# Fitting an antibody to a helical patch on an ankyrin repeat protein

A surface that mixes charges with greasy side chains sets a binder two jobs: cover the nonpolar parts, and give the polar groups partners to replace the water they lose. This mostly helical site, on an ankyrin repeat domain-containing protein from Bacteroidales, poses just that problem, with aspartate, glutamate, lysine and arginine lying among aromatic rings.

Target: MRKEQPLIQYDIKVLLALVKSLQGDKVFFKFLAENGYLELAAWSNCVRGDIEALKWLFNNEYPTLAVLSNAIDGEKHAVRWIEHTKDEFLIHFAAACRGDQKSFMWFKAKELQVFIYMITEIREVLKVQVKDSIFWYRWKW

Starting antibody Fv: VH: EVKLQESGPSLVKPSQTLSLTCSVTGDPSTATPWSWIRQFPGNRLEYMGFVFPDNFADYNPSLKSRISITRDTSKNQYYLDLNSVTTEDTAVYYCANQFGDYWGQGTTVTVSS VL: DIELTQSPATLSVTPGNSVSISCRASQSVVRPGGTNMLFWYQQKSHESPRLLIKYATTLESGIPSRFSGSGSGTDFTLSINSVETEDLAVYFCQQRRNIPHTFGGGTKLEIK

In silico complex, binder last:
């Protein structure tokens, strides 16, 4: 079984593309999907509310990314699972995306700037439902 | 085609442990979480609990003291144990995936002396 | 717990007519992204539940277009346009916003 790559371990250029995909930029979504990062493209859609992307993540052995998206959205089982992992990055990432200031400062103290950008973008996604990004910008899964 | 089949005893005596197995065949994902749901006489549905791929389980608080849900990923099987049953645990027991698009056929369990 | 109250409990209809089934939640089932965590199921006699509508309004693949869902927040409706005889079933709503996930009490659709 292929082990899921931790989000913190992706190359910085890939993570920056992921930030753009989270913003709804189709060019960077397509870049991720076509260059071996389909799991990140799916995850960006999943965070933006695409339930078929969530199914794809589970069905393709990316359960941590799938559960992380649900934890960002405050789903209680997912939050409990993230805490169960004892993974400081995952715990602080999910909490910061929900607005926890202590977890946001954890990223600042660690100088994890790309994840600060990512968290900021995800928080904007959670404030604003972007109708076109949920059901109209689908990748064929 | 994904198929789910519950199995276990149809009759259990009060105070005993109810043990059920859900077997999943056809293109099943080992990473997909699964749940148990039961349906009482009179049609009321009750969510019982949920198990993650790594055997971390989370339960309906009303059952938490009596319930255990586990999985064997190598066999693609999911297990329900419900301790100290009473006649009020008489129900049809279903397994289902997290998305609700796959449900087992259900197995009827009667708790009676 | 989030309680879901369905009405009516029983509904009789002549084939070809349309019906609506109400589901009210005791508190909002909306997640922070605006998604309504409300689902509708059909259960025919001696069968397991079948998913009809996900996220309040999205029709599950393979479900006839005469079924539709509407509503948001706490008030939701399942509509069946031009009821057919095979629609004889009990219909349930379910919320997945909070643990425990809860179901409505069901609405039995009878065909006249």
């Amino acid at each position: 079984m292929r082990k899921e790559q931790p989000l913190i371990q992706y190359d910085i250029k890939v993570l920056l593309a992921l930030v753009k995909s989270l913003q709804g930029d189709k060019v960077f979504f397509k870049f991720l999907a076509e260059n071996g990062y389909l799991e990140l493209a799916a995850w960006s859609n999943c965070v933006r509310g695409d339930i078929e992307a969530l199914k794809w993540l589970f069905n393709n052995e990316y359960p941590t990314l799938a559960v992380l998206s649900n934890a960002i959205d405050g789903e209680k089982h997912a939050v409990r699972w993230i805490e169960h992992t004892k993974d400081e990055f995952l715990i602080h990432f999910a909490a910061a995306c929900r607005g926890d200031q202590k977890s946001f400062m954890w990223f600042k103290a660690k100088e994890l700037q790309v994840f600060i950008y990512m968290i900021t973008e995800i928080r904007e996604v959670l404030k604003v439902q972007v109708k076109d990004s949920i059901f109209w910008y689908r990748w064929k899964w | 085609e994904v198929k789910l089949q519950e199995s276990g005893p149809s009759l259990v005596k009060p105070s005993q442990t109810l043990s059920l197995t859900c077997s999943v065949t056809g293109d099943p994902s080992t990473a997909t979480p699964w749940s148990w749901i039961r349906q009482f006489p009179g049609n009321r549905l009750e969510y019982m609990g949920f198990v993650f791929p790594d055997n971390f389980a989370d339960y309906n608080p009303s059952l938490k003291s009596r319930i255990s849900i586990t999985r064997d990923t190598s066999k693609n099987q999911y297990y329900l144990d419900l301790n100290s049953v009473t006649t009020e645990d008489t129900a049809v027991y279903y397994c289902a995936n997290q998305f609700g698009d796959y449900w087992g056929q259900g197995t009827t369990v009667t708790v009676s002396s | 717990d989030i309680e879901l109250t369905q009405s009516p409990a029983t509904l009789s209809v002549t084939p070809g007519n349309s019906v609506s089934i109400s589901c009210r939640a005791s508190q909002s089932v909306v997640r922070p992204g605006g998604t309504n965590m409300l689902f509708w199921y059909q259960q025919k006699s001696h069968e397991s539940p079948r998913l009809l509508i996900k996220y309040a309004t999205t029709l599950e693949s393979g479900i006839p277009s005469r079924f539709s869902g509407s509503g948001s927040g706490t008030d939701f409706t399942l509509s069946i346009n031009s009821v057919e005889t095979e629609d004889l079933a009990v219909y349930f709503c379910q919320q997945r916003r909070n643990i425990p996930h809860t179901f409505g009490g069901g609405t039995k659709l009878e065909i006249k």

Every structure here is predicted, and every verdict on binding is computed from those models rather than measured. Antibody residues carry VH or VL and are numbered sequentially along each chain; unprefixed residues belong to the target. Each mutant is built on the incumbent, the best design so far, and compared with it.

## 1. VL H101Y

Problem: VL His101, in CDR-L3, only grazes Glu75 and His77. Is the H101Y mutant predicted to be the better binder?

Solution: No, it is predicted to be comparable, and the starting design stays. Tyrosine hydrogen-bonds to Glu75 and rests against His77, but these contacts bring no clear benefit.

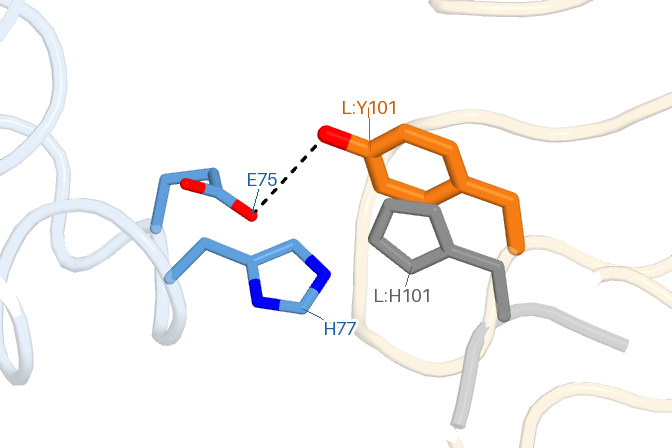
VL H101Y beside Glu75 and His77, with the old side chain gray, the new one orange and target residues blue. Only one of the repeated predictions is pictured each time, with dashes for its possible hydrogen bonds; the text goes by what most predictions agree on, which may be fewer bonds.

## 2. VH F52W

Problem: VH Phe52, in CDR-H2, lies against Val67, His77 and Trp81. Does F52W gain or lose predicted affinity?

Solution: Neither, so phenylalanine stays. Tryptophan meets the same residues, while VH Asp54 stops packing against Trp81. The smaller ring seems sufficient.

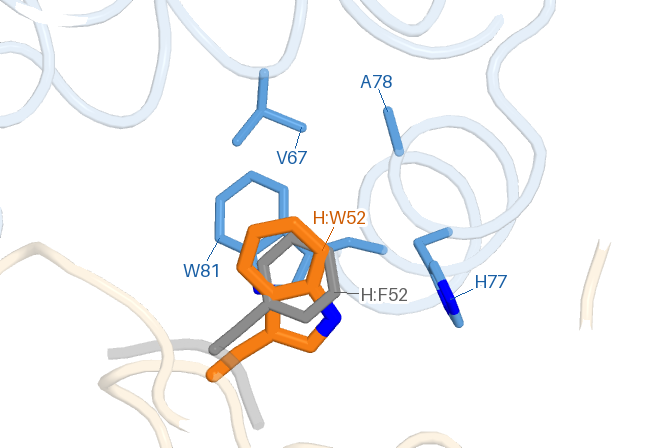
VH F52W with Val67, His77 and Trp81.

## 3. VH A31L/D54G

Problem: VH Ala31, in CDR-H1, touches Glu61 and Pro63. VH Asp54, in CDR-H2, hydrogen-bonds to Trp81 and His84. Does A31L/D54G make the modelled complex less stable?

Solution: Yes, far less, and the mutant is dropped. It cannot be placed reliably on the target, so there are no contacts to interpret. Crowding by leucine and the loss of aspartate's bonds are both possible causes.

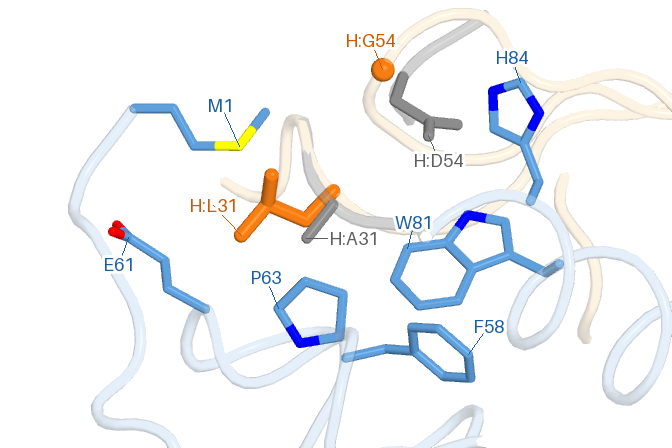
VH A31L/D54G with Glu61, Pro63, Trp81 and His84.

## 4. VL I99G

Problem: VL Ile99, in CDR-L3, leans on Lys76 and His77. Is predicted binding lost with I99G?

Solution: No, it improves, making this the incumbent. The glycine backbone hydrogen-bonds to Glu75, as does VL His101, and VL Asn98 bonds to the backbone of Lys76. VH Tyr47 loses touch with His77. Removing the branched side chain probably lets the loop settle against polar partners.

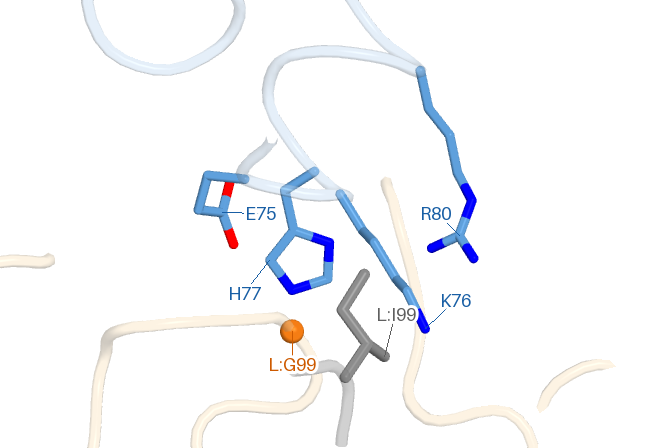
VL I99G with Glu75, Lys76 and His77.

## 5. VL K54Y/G99K

Problem: Framework residue VL Lys54 sits near the like-charged Lys55, while VL Gly99 bonds to Glu75 through its backbone. Is K54Y/G99K a favorable change?

Solution: No, it is predicted to be unfavorable and is discarded. VL Tyr54 touches Ile51 and hydrogen-bonds to Glu52. VL Lys99 meets His77 but brings positive charge near Arg80, and both its backbone bond and the VL Asn98 bond to Lys76 disappear. That may outweigh the new contacts, though neither swap is tested alone.

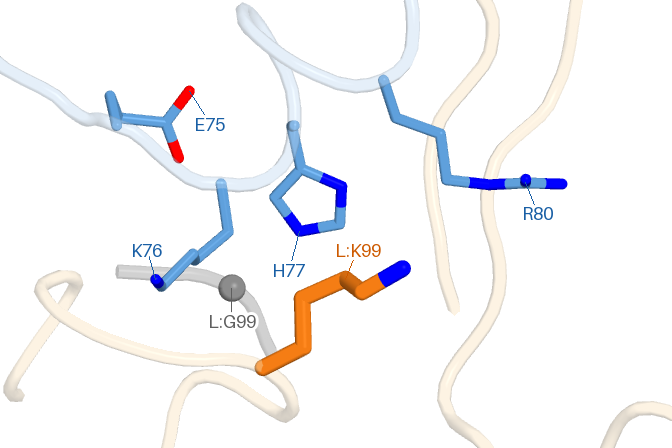
VL G99K with Glu75, Lys76, His77 and Arg80.

## 6. VL P32I

Problem: VL Pro32, in CDR-L1, touches Asp73 and Leu126 and shares a backbone hydrogen bond with Val130. How well does the antibody bind after P32I?

Solution: Better, the models predict, and it becomes the incumbent. Isoleucine nestles against Asp73, Val125, Leu126 and Gln129, and its backbone bonds to Asp73. VL Arg97 gains a salt bridge to Asp73, while VH Asp101 loses one to Lys55. Isoleucine offers greasy bulk and the backbone NH that proline lacks; both plausibly help.

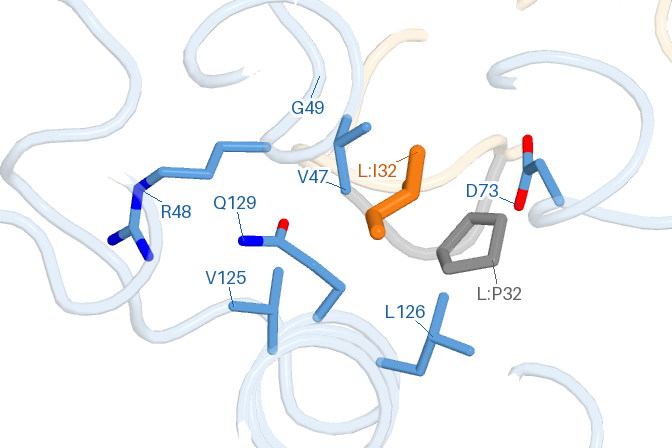
VL P32I with Asp73, Val125, Leu126 and Gln129.

## 7. VH F50L and VL H101Y

Problem: VH Phe50, in CDR-H2, and VL His101 both touch His77, and the latter bonds to Glu75. Is F50L/H101Y predicted to be the better binder?

Solution: Yes, and both swaps carry forward. Leucine keeps the His77 contact, while tyrosine keeps its predecessor's contacts and also packs against Glu75. The pair may fit more snugly around His77. H101Y alone was neutral in an earlier background and F50L is never isolated, so neither can claim the credit.

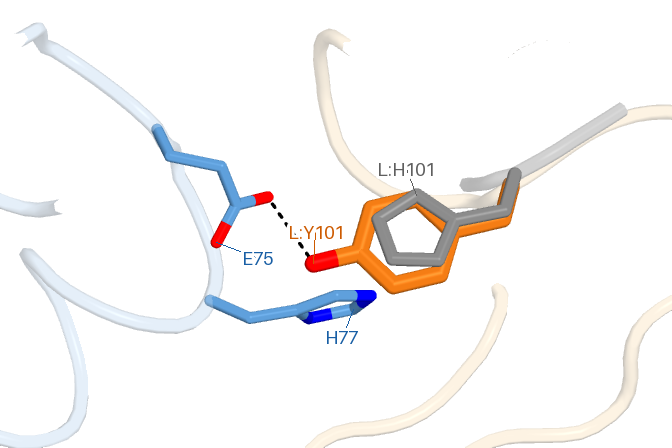
VL H101Y with Glu75 and His77.

## 8. VH F56Q and VL I32L

Problem: VH Phe56, in CDR-H2, covers Arg80, Trp81 and His84. VL Ile32 sits against Asp73, Val125, Leu126 and Gln129. Does F56Q/I32L gain or lose predicted affinity?

Solution: It loses affinity, and the incumbent stands. Glutamine misses Arg80, and VH Asp54 loses its bond to His84. Leucine trades Val125 for Val47. A flat ring can lie along arginine's guanidinium group, so its removal may hurt, but leucine could contribute too.

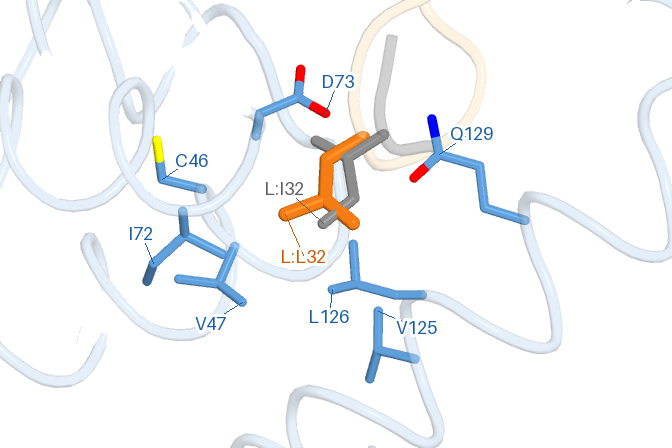
VL I32L with Val47, Asp73, Val125, Leu126 and Gln129.

## 9. VH D54G

Problem: VH Asp54 packs against Trp81 and hydrogen-bonds to it and His84. Does D54G alone make the modelled association less stable?

Solution: No, stability is about the same, and aspartate stays. Glycine makes no lasting contact, so those bonds may barely repay the cost of stripping water from a carboxylate. This points toward A31L as the trouble in mutant 3, although the background has changed.

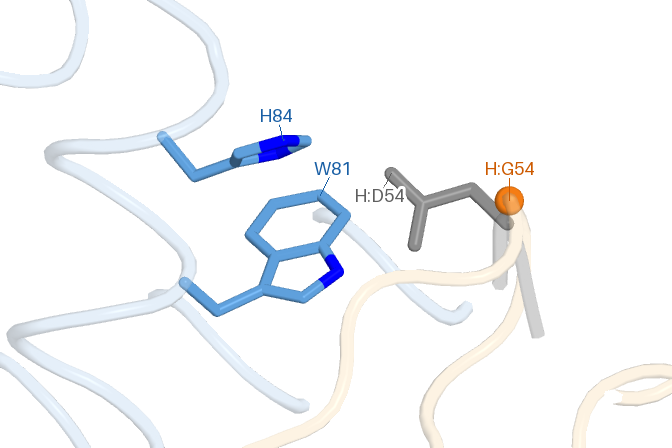
VH D54G with Trp81 and His84.

## 10. VH F56L and VL R31L

Problem: VH Phe56 spans Arg80, Trp81 and His84. VL Arg31, in CDR-L1, touches Ile51 and hydrogen-bonds to Asn70 and the Gly49 backbone. Is predicted binding lost with F56L/R31L?

Solution: Yes, it declines sharply, and the mutant is rejected. The antibody shifts on the target. VL Leu31 lies against Asp73 and Glu75, VH Leu56 misses Arg80, and VH Phe52 leaves Val67. Leucine cannot reproduce arginine's hydrogen bonds, which may help hold the antibody in position, but the two swaps cannot be separated.

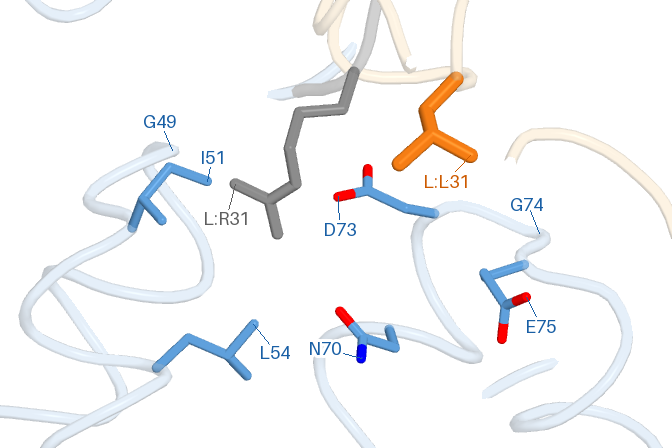
VL R31L with Gly49, Ile51, Asn70, Asp73 and Glu75.

## 11. VL Y101F

Problem: VL Tyr101 packs against Glu75 and His77 and hydrogen-bonds to Glu75. Is Y101F a favorable change?

Solution: It is predicted to be neutral, so tyrosine remains. Phenylalanine keeps the packing without the bond, suggesting that the hydroxyl is dispensable.

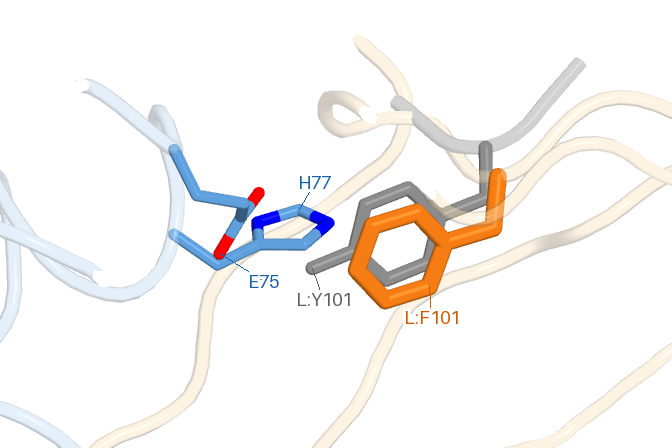
VL Y101F with Glu75 and His77.

## 12. VH T32S/D54G

Problem: VH Thr32, in CDR-H1, brushes Phe58 and Asn59, while VH Asp54 bonds to Trp81 and His84. How well does T32S/D54G bind?

Solution: About as well as the incumbent in the models, so neither swap is kept. Serine is just as peripheral, and glycine again lacks a consistent partner. Neither original side chain seems to bear much load.

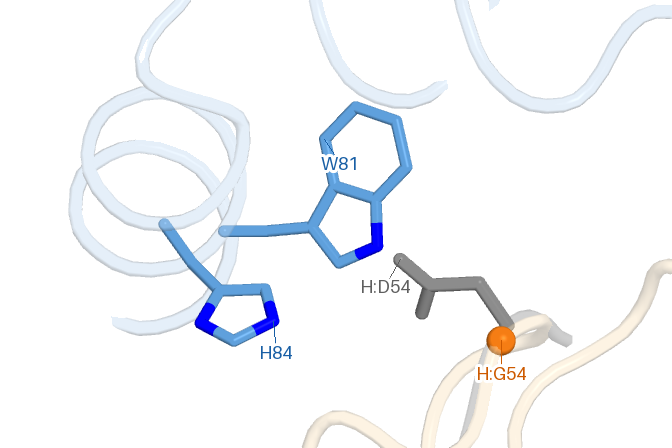
VH D54G beside Trp81 and His84.

## 13. VL G34A

Problem: VL Gly34, in CDR-L1, only skims Gln129. Is G34A predicted to be the better binder?

Solution: No, it is predicted to be comparable, and glycine stays. Alanine hardly reaches Gln129 either, though VL Ile32 picks up Gly49. This edge position apparently has room for a methyl group but little use for it.

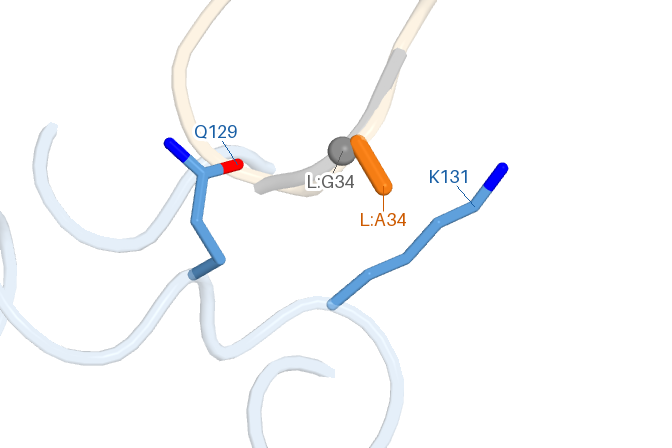
VL G34A with Gln129 and Lys131.

## 14. VL T35R

Problem: VL Thr35, in CDR-L1, makes glancing contact with Gly49 and Ile51. Does T35R gain or lose predicted affinity?

Solution: It loses affinity and is set aside. Arginine packs against Ile51, and VH Asp101 regains its salt bridge to Lys55, so the contacts do not explain the loss. An unpaired charge beside a greasy residue is one possibility.

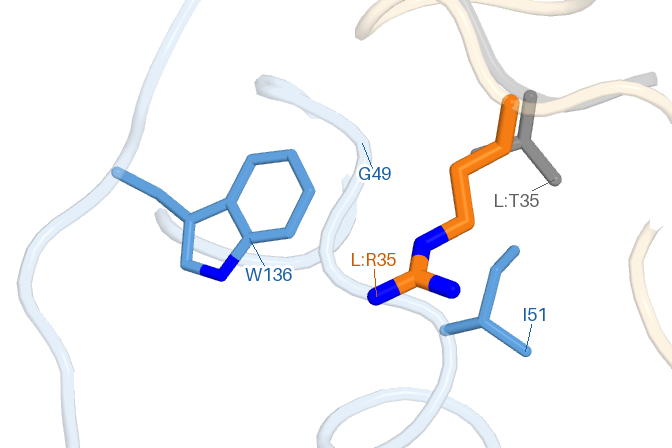
VL T35R with Gly49, Ile51 and Trp136.

## 15. VH F56I and VL Y101L

Problem: VH Phe56 rests on Arg80, Trp81 and His84, and VL Tyr101 on Glu75 and His77. Does F56I/Y101L make the modelled complex less stable?

Solution: Yes, much less, and the incumbent holds. Isoleucine misses Arg80, and the VH Asp54 bond to His84 goes. Leucine loses Glu75 and scarcely reaches His77. Branched side chains seem poor substitutes for flat rings at one or both positions.

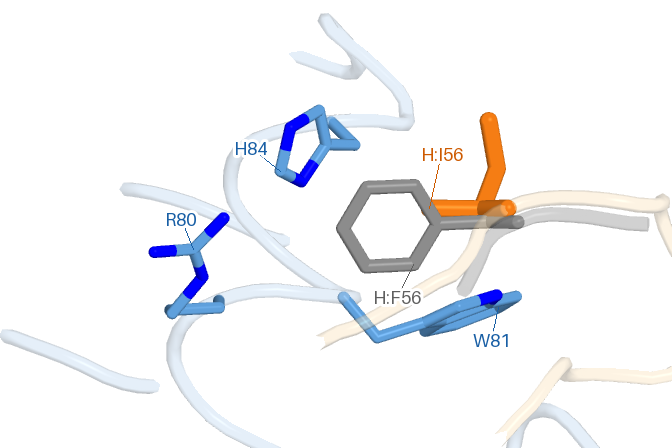
VH F56I with Arg80, Trp81 and His84.

## 16. VH T32W

Problem: VH Thr32 has only faint contact with Phe58 and Asn59. Is predicted binding lost with T32W?

Solution: No, it is preserved, though without a gain threonine stays. Tryptophan lies against Phe58 and hydrogen-bonds to Asn59, while VL Arg31 loses its bond to Asn70. These changes may cancel.

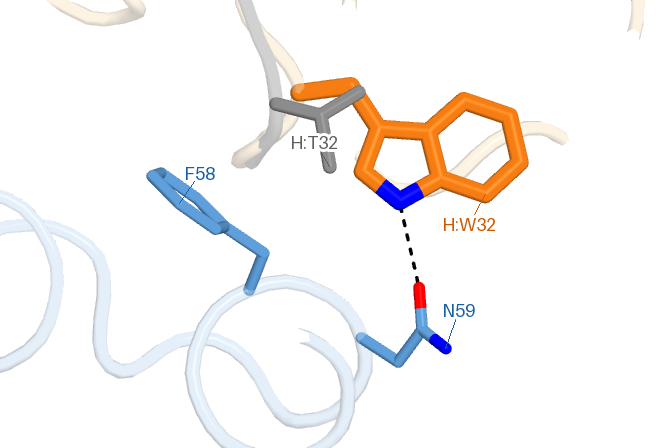
VH T32W with Phe58 and Asn59.

## 17. VH D54S and VL N98G

Problem: VH Asp54 bonds to Trp81 and His84. VL Asn98, in CDR-L3, packs against Lys76 and bonds to its backbone. Is D54S/N98G a favorable change?

Solution: No, it is predicted to be strongly unfavorable and is dropped. Serine keeps only the Trp81 bond, while glycine loses Lys76 and just brushes Glu75. Since VH position 54 tolerates glycine, N98G is the likelier cause, though neither swap is tested alone.

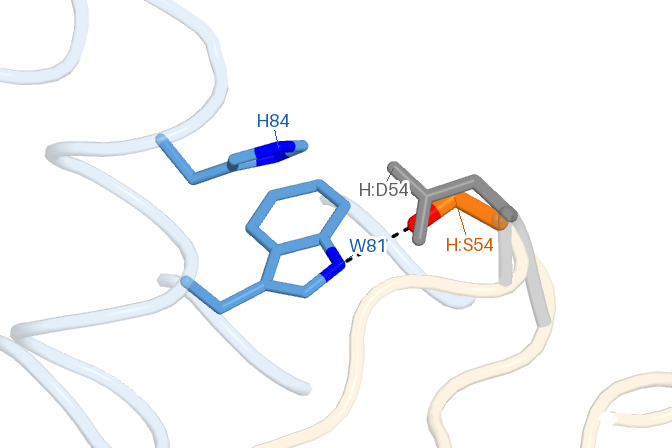
VH D54S with Trp81 and His84.

## What this target wants

The best design is mutant 7, carrying VH F50L and VL P32I/I99G/H101Y. It is predicted to bind far better than the starting antibody, with a confidently modelled interface.

Final design: VH: EVKLQESGPSLVKPSQTLSLTCSVTGDPSTATPWSWIRQFPGNRLEYMGLVFPDNFADYNPSLKSRISITRDTSKNQYYLDLNSVTTEDTAVYYCANQFGDYWGQGTTVTVSS VL: DIELTQSPATLSVTPGNSVSISCRASQSVVRIGGTNMLFWYQQKSHESPRLLIKYATTLESGIPSRFSGSGSGTDFTLSINSVETEDLAVYFCQQRRNGPYTFGGGTKLEIK

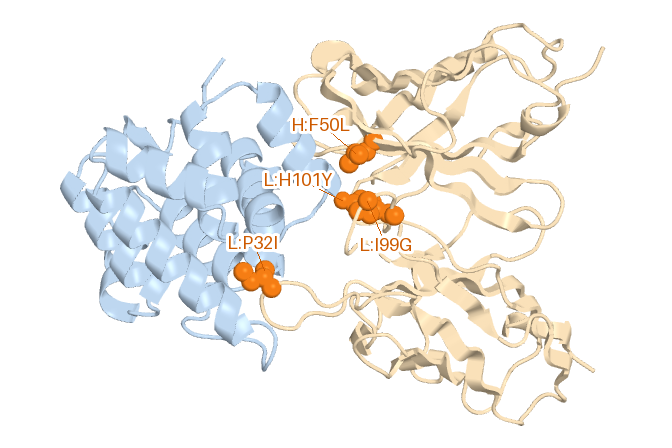
The final complex, with the target pale blue, the antibody pale orange and side chains that differ from the start as orange spheres.

The predictions favor a close fit along the target from Asp73 to His77. The clearest gains come from glycine at VL 99, whose backbone reaches Glu75, and isoleucine at VL 32, which combines a backbone bond to Asp73 with greasy contact on Val125 and Leu126. Around His77, they favor VH Leu50 paired with an aromatic ring at VL 101, either tyrosine or phenylalanine.

They also favor keeping VH Phe56 against Arg80, Trp81 and His84, along with the hydrogen bonds of VL Arg31 and VL Asn98, though this evidence comes from paired swaps. VH Phe52 covers Val67, His77 and Trp81, where tryptophan does no better. VH Asp58 and VL Arg97 form salt bridges to Arg80 and Asp73, but are untested.

The models argue against arginine at VL 35 and bulk at VL 99 and, more tentatively, against leucine at VH 31. VH 32, VH 54 and VL 34 tolerate change without a predicted reward, so an extra contact alone is no reason to keep a swap.